Substitutions in a minibinder against an ATP-dependent zinc protease

The site on this alphaproteobacterial ATP-dependent zinc protease poses a problem of mixed chemistry. Its strands and loops place nonpolar residues among acidic and basic ones, so a binder has to cover greasy surface without leaving nearby charges short of water or a partner. All structures and binding effects described here are computed, and none has been measured.

Target sequence: MRPLIGWRERVDLPDLGVFGLKAKIDTGARTSALHVENVAEFTGPDGAPWLRFDIPIGNGGGAPQMVNCEVPSGGVRRVKSSTGHLQRRRSIRTHLRIGDYEVEIDITLADRNAMLHPMLLGRTALRNHFLINPGRSFLLSDRETATRTAAPPQRRHRNAGGTGDSQ

Starting binder, 86 residues: MKKKKKKIIKIIVNYSKFSPKQRKRARKEARKLLKEYEKKLKPKVKGYIVFVDSKKQFEEILKHKPKKQVKIIKKFYRKILRRIKR

Co-folded model of the target and the binder:
């Protein structure tokens, strides 16, 4: 069962406490990327490599807000930069959630000044999980809102004469 | 047969009202706390440590968790609060 998403969605990274993050679908990239700041590696409490970093989550009408994360390292991956050069980026493995659909993915951490869409979803996050409509935005992430603001439920689906009696 | 899933222990701290010194201490105490639990449950525990800078964000995280998990997260948070206020 593969839900349909737009060319961009609002996504959650619930294990990192990030919600409603704008993510652009990027089928030209293998691995997803997340804009972070102040990336550093350290030896975690379990003796394994961990990463610390800050995720900007917007201003909320004022001061910048950040989530500071300390999570196990997912290792290093080679990715192409916007200039075409191969870069080595640290990665994490965590859950992505769009609407009610949740999947564990690998995410590379980048210090990118791309605040309009701080996250890119690459092919490894998309394949076998989502179908993409490149002409729409926020299909899965706004599904509940769109349904509530649209016309009453379809007659054939609910056979309910236009009432919302099914819950 | 039944897959044994790693228990994920999340330490989530709202440090919006902490001084810079208290924030530094809170990070140290969170790592200690996670290490204490990993010693007890070692192969079955995966930890995340997350610091948020607003009560709103802290509460938003809890809204998306089961009630049992919320109690555990709040218990760890209270332990952190006690450790930094000494």
């Amino acid at each position: 069962m593969r839900p349909l998403i737009g060319w961009r969605e609002r996504v959650d990274l619930p294990d990192l406490g990030v919600f409603g993050l704008k993510a652009k679908i990027d089928t030209g990239a293998r691995t997803s990327a997340l804009h972070v700041e102040n990336v550093a590696e350290f030896t975690g409490p379990d003796g394994a490599p961990w990463l610390r970093f800050d995720i900007p989550i917007g201003n909320g009408g004022g001061a910048p807000q950040m989530v500071n994360c300390e999570v196990p390292s997912g290792g290093v991956r080679r990715v192409k930069s916007s200039t075409g050069h191969l870069q080595r980026r640290r990665s994490i493995r965590t859950h992505l959630r769009i609407g009610d659909y949740e999947v564990e993915i690998d995410i590379t951490l980048a210090d990118r000044n791309a605040m309009l869409h701080p996250m890119l979803l690459g092919r490894t996050a998309l394949r076998n999980h989502f179908l993409i409509n490149p002409g729409r935005s926020f299909l899965l992430s706004d599904r509940e809102t769109a349904t509530r603001t649209a016309a009453p439920p379809q007659r054939r689906h609910r056979n309910a004469g236009g009432t919302g009696d099914s819950q | 047969m039944k897959k044994k899933k790693k228990k994920i222990i999340k330490i989530i701290v709202n440090y919006s009202k902490f001084s810079p010194k208290q924030r530094k201490r809170a990070r140290k105490e969170a790592r200690k706390l996670l290490k204490e639990y990993e010693k007890k449950l070692k192969p079955k525990v995966k930890g995340y440590i997350v610091f948020v800078d607003s009560k709103k964000q802290f509460e938003e995280i809890l809204k998306h968790k089961p009630k049992k998990q919320v109690k555990i997260i709040k218990k760890f948070y209270r332990k952190i609060l006690r450790r930094i206020k000494r």

The binder approaches with two strands and two helices. Its second strand forms backbone hydrogen bonds with target N68 and E70. Its first helix lies against target F42, P45 and W50, and its second against G17 and F19. Each design is built on the current lead, initially the starting binder, and compared with it.

Design 1. Y48R, in the second strand, is predicted to be severely damaging. Binder Y48 rests against target D15, L16, V71 and P72 and hydrogen-bonds to the backbone of R93. The variant has no reliable pose, so its contacts cannot be read. In this sequence context, a flexible cation apparently cannot stand in for the ring. The lead is unchanged.

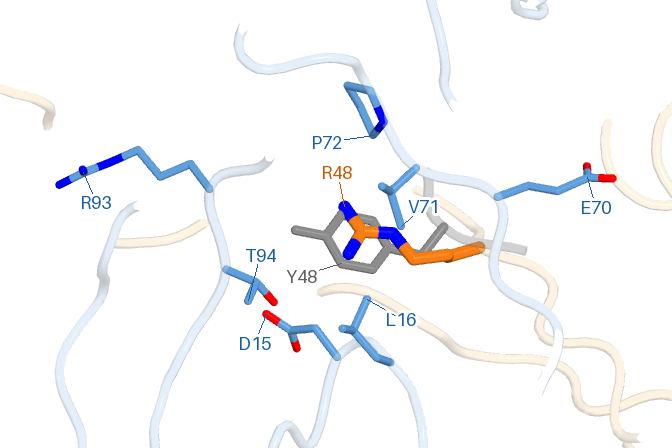
Y48R near target D15, L16, V71, P72 and R93, with the old side chain gray, the new one orange and target residues blue. Here and below, any dashes link polar atoms that lie close in one sampled model; the description keeps to bonds found in a majority of the models.

Design 2. With R31E in the first helix, predicted binding is far weaker. Binder R31 lies against target F42 and forms a salt bridge with E70, although target R52 is also close. The variant cannot be placed with confidence. Charge reversal probably turns attraction to E70 into repulsion, outweighing any benefit near R52. R31 stays.

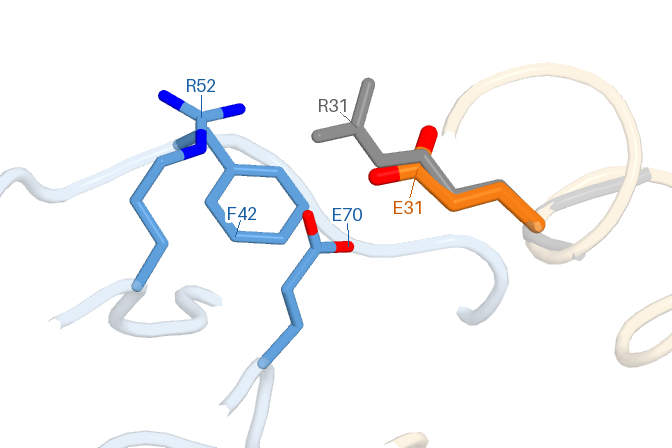
R31E overlaid on the lead's pose, beside target F42, R52 and E70.

Design 3. I8V, in the first strand, is predicted to be tolerated, with no clear gain. Neither side chain makes a persistent contact with the target, and both are β-branched residues suited to a strand, which may explain the indifference. The lead keeps I8.

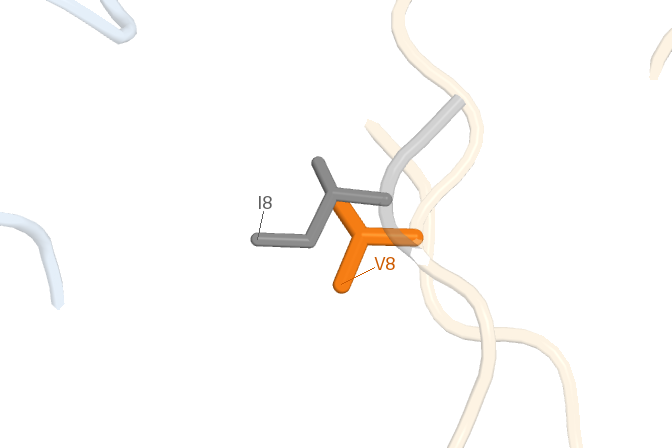
I8V, with no target residue close enough to be drawn.

Design 4. I61V, in the second helix, leaves computed binding about level. Valine covers target G17 and F19 as isoleucine does, so the extra carbon seems dispensable on this patch. The substitution is not carried forward.

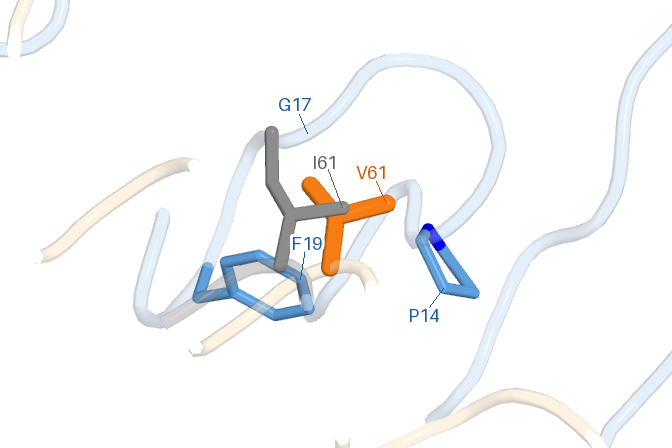
I61V beside target P14, G17 and F19.

Design 5. Y15Q, R31F and Y48H together send computed binding sharply down. Binder Y15, in a loop, only grazes target N68. Phenylalanine at 31 cannot form the salt bridge with E70, and histidine at 48 offers a smaller, more polar ring to V71 and P72. No dependable pose emerges and the blame cannot be divided. All three are dropped.

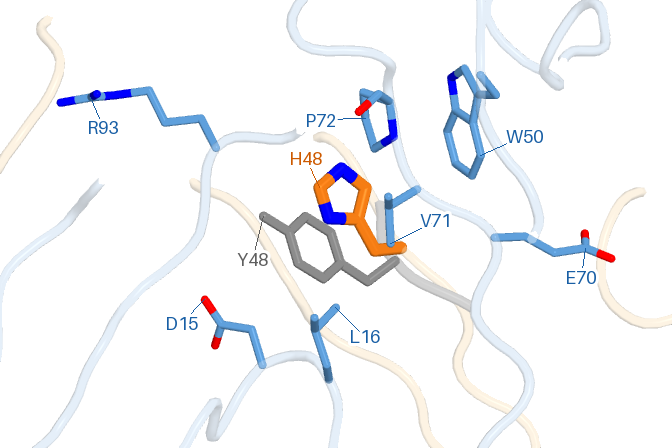
Y48H overlaid on the lead's pose, near target D15, L16, V71, P72 and R93.

Design 6. The combination G47Q, F51W and K65M is predicted to improve binding. In the second strand, Q47 lies against target W50, which glycine only brushed. W51 retains the backbone hydrogen bond and packing at target N68 and extends to E70. In a loop, M65 grazes target P14 but loses lysine's slight contact with D15.

Elsewhere, binder R27 gains a hydrogen bond to N68 and a salt bridge with E70, while binder E60 leaves F19 and H64 loses its hydrogen bond to R97. Fuller engagement of N68 and E70 may explain the gain, but no substitution is isolated. This becomes the current lead.

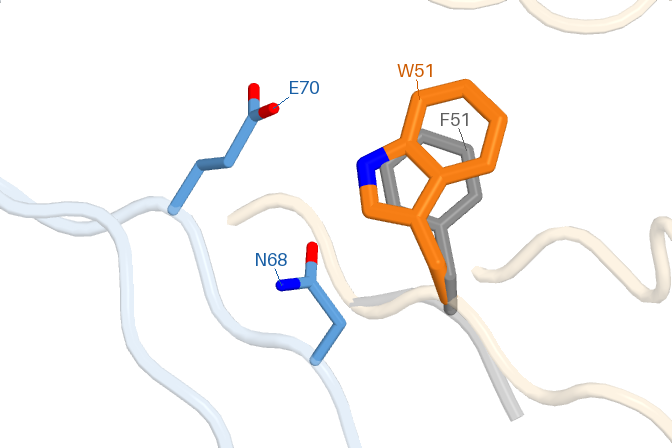
F51W beside target N68 and E70.

Design 7. Q47G, a reversion, is predicted to be advantageous. Glutamine's packing against target W50 gives way to glycine's faint contact with W50 and P72, so the contacts do not explain the gain. Glycine may give the backbone useful freedom. The current lead is now the starting binder plus F51W and K65M.

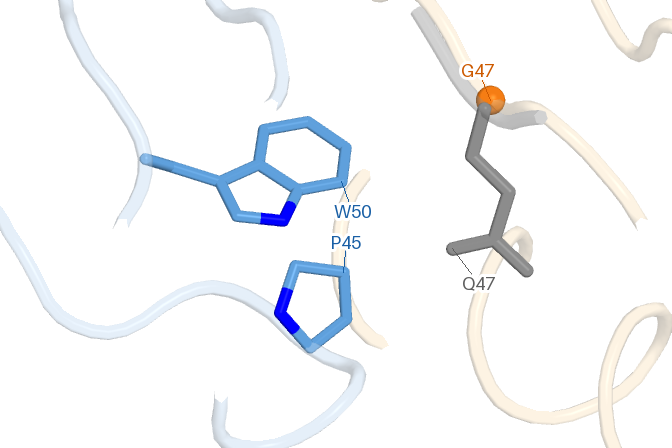
Q47G near target P45 and W50.

Design 8. I8A, K35L and G47D are predicted to impair binding greatly. A8 loses isoleucine's slight contact with target D15 and H95. L35, in the first helix, skims P45 as lysine did, and D47 only skims W50. Binder L34 comes off P45, and E38 is no longer close to D46. An acid at 47 and the loosened helix are both plausible costs, but the substitutions cannot be separated. None is kept.

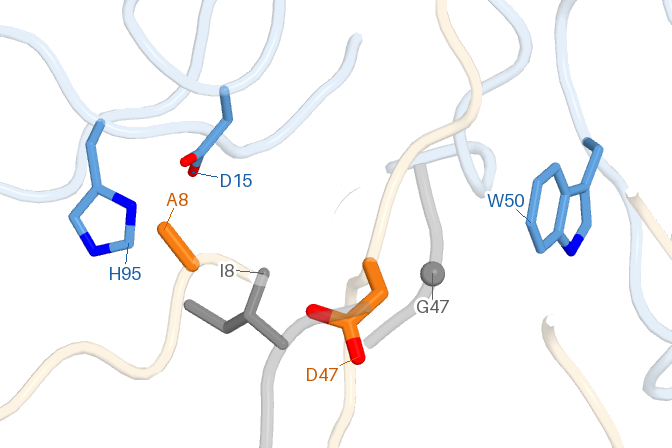
G47D and I8A with target D15, W50 and H95.

Design 9. Predicted binding is much weaker with Y48N, W51D and Q57L. Binder Q57, in the second helix, has only glancing contacts with target I57 and Q65 to V67. The other two substitutions remove the rings covering V71, P72, N68 and E70, and could put an acid beside E70. These are the likelier causes, though there is no trustworthy pose to check. The lead stands.

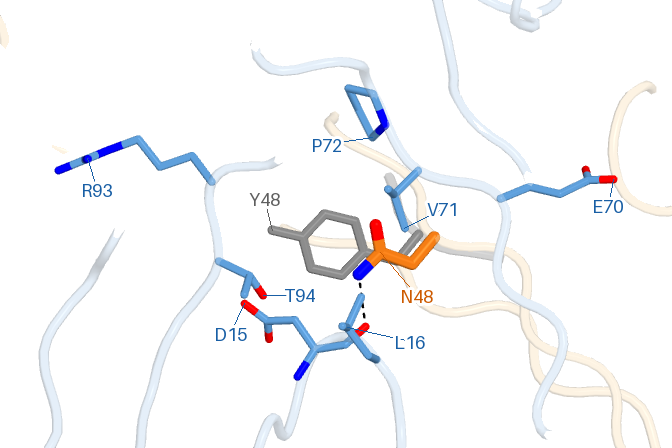
Y48N near target D15, L16, V71, P72 and R93.

Design 10. K10Y, Q57M and I61Y are predicted to be highly damaging as a set. Binder K10, in the first strand, both packs against target D15 and forms a salt bridge with it. Tyrosine gives up that charge pairing, and a second tyrosine at 61 may be too large for the patch at G17 and F19. The pose is uncertain, and a role for M57 cannot be excluded. The set is dropped.

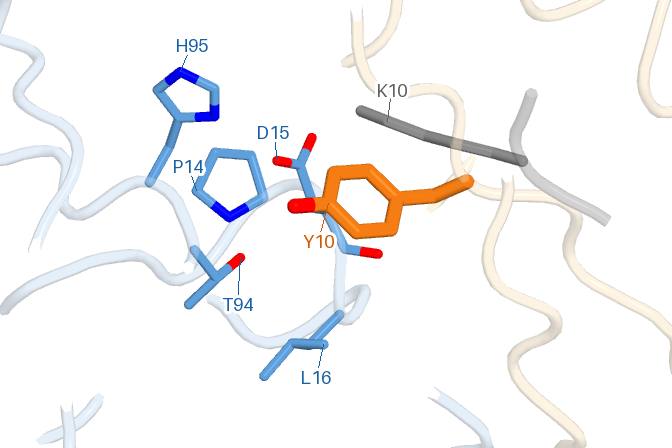
K10Y overlaid on the lead's pose, near target P14, D15, L16 and H95.

Design 11. With K10Y, Y48R and W51F, computed binding goes down steeply. Y10 packs against target D15 and hydrogen-bonds to it, but the binder shifts. R48 retains only V71 of the tyrosine's partners, and F51 holds N68 without reaching E70. Binder R27 loses its bonds to N68 and E70, and binder K46 its salt bridge with E104. The new hydrogen bond apparently cannot offset these losses, and the lead is unchanged.

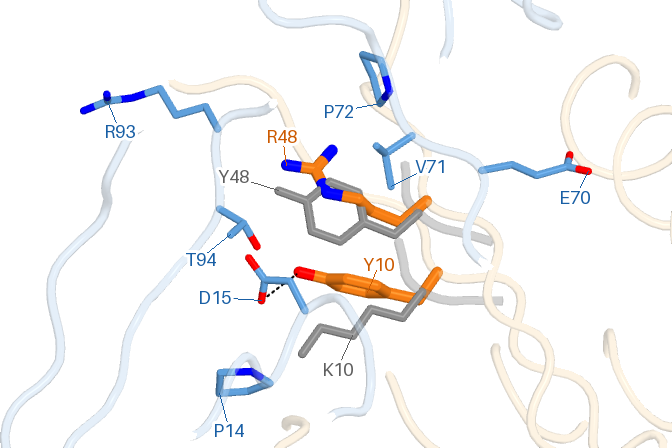
Y48R and K10Y near target D15, V71, P72 and R93.

Design 12. I8K, E38D and I49L are predicted to impair binding. K8 forms a salt bridge with target E104 while binder K46 loses its own, an exchange with no obvious profit. D38, in the first helix, only grazes D46, which should ease repulsion. L49 preserves the backbone hydrogen bond to E70 but moves its packing from W50 to E70, and binder V52 gains contact with V67. Uncovering W50 or losing β-branching in the strand may contribute to the decline. None of the three is adopted.

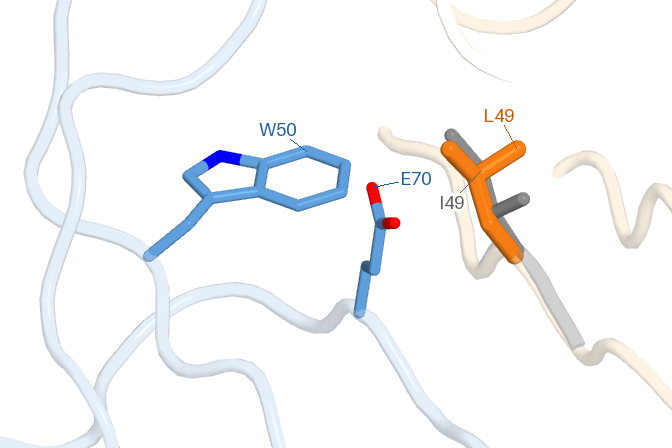
I49L beside target W50 and E70.

Design 13. Predicted binding is stronger with K10L, Y48R and W51F. L10 packs against target D15 without a salt bridge. R48 reproduces the tyrosine's contacts with D15, V71 and P72, along with its hydrogen bond to the R93 backbone. F51 covers both N68 and E70. Binder Q57 settles against Q65 and M65 against F19, although K46 loses E104.

This sequence differs from design 11 only at position 10, so leucine is clearly favored over tyrosine here, perhaps because it leaves R48 room beside D15. Design 1 also carried R48, but with K10 and K65. Two cations may have competed for D15 there, though the difference at 65 could also matter. This becomes the current lead.

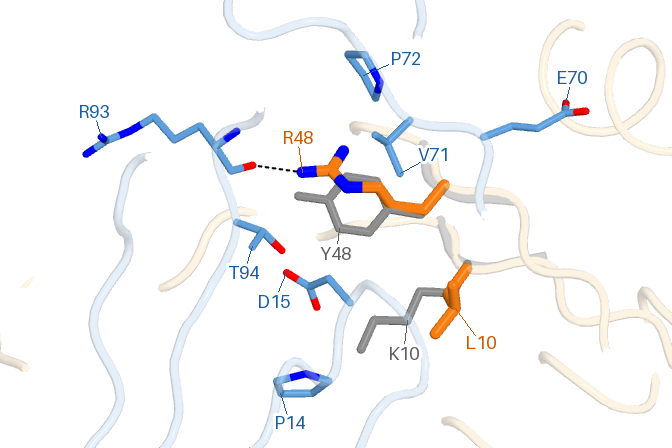
Y48R and K10L near target D15, V71, P72 and R93.

Design 14. M1K, E38Y and I61K bring a large drop in computed binding. Position 1 makes no lasting contact in either form. Y38 spreads over target P45, D46 and W50, and binder K35 reaches P45. K61, however, only brushes L16 and G17 and leaves F19. The binder shifts, with R31 coming off F42, Q57 off Q65 and M65 off F19. A charge on this nonpolar patch is a likely cost, though Y38 may also drive the movement. The lead stands.

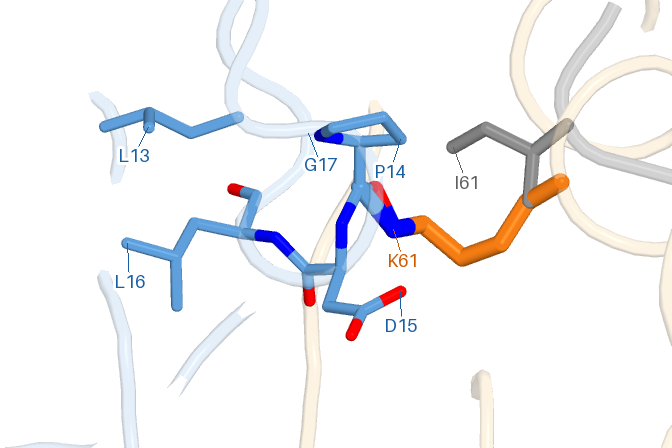
I61K near target L16 and G17, with the earlier binder overlaid on the new pose.

Design 15. L34Y, V50W and I61Y are predicted to be strongly damaging. Binder L34 fits against target P45 and W50, V50 against L16, and I61 against G17 and F19. Each substitution puts a large ring in place of a compact side chain, and no convincing pose results. Crowding is a reasonable inference, but it cannot be traced to one position. None is carried forward.

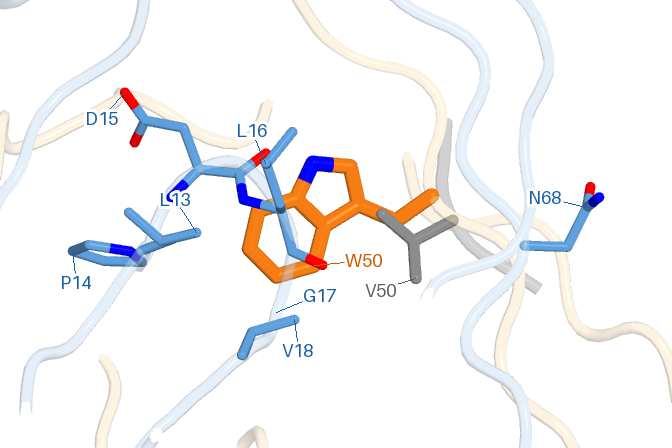
V50W overlaid on the lead's pose, near target L16, G17 and N68.

The best overall is design 13, which differs from the start by K10L, Y48R and K65M. Its predicted binding is far stronger than the starting binder's, and its interface is modelled with confidence.

Final binder: MKKKKKKIILIIVNYSKFSPKQRKRARKEARKLLKEYEKKLKPKVKGRIVFVDSKKQFEEILKHMPKKQVKIIKKFYRKILRRIKR

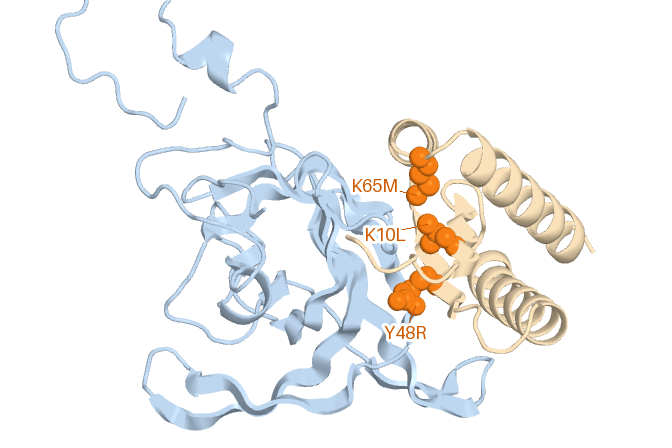
The final complex, with the target pale blue, the binder pale orange and side chains that differ from the start as orange spheres.

The predictions favor a binder whose strand pairs with target N68 and E70 through I49 and an aromatic residue at 51, with glycine at 47. Binder R31 and R27 supply positive charge to E70, and K5 pairs with D15. Position 48 needs to span D15, V71 and P72 and hydrogen-bond to the R93 backbone. Tyrosine does this alongside K10, and arginine does it in the design carrying L10 and M65.

Compact nonpolar side chains suit the flanks: L34 on target P45 and W50, V50 on L16, and isoleucine or valine at 61 on G17 and F19, with M65 also covering F19.

The clearest things to avoid are glutamate at 31, glutamine at 47, R48 introduced alone, and tyrosine at 10 alongside R48. Smaller polar residues at 48, aspartate at 47 or 51, lysine at 61 and large rings at 34, 50 or 61 also look unfavorable, although that evidence comes only from combined substitutions.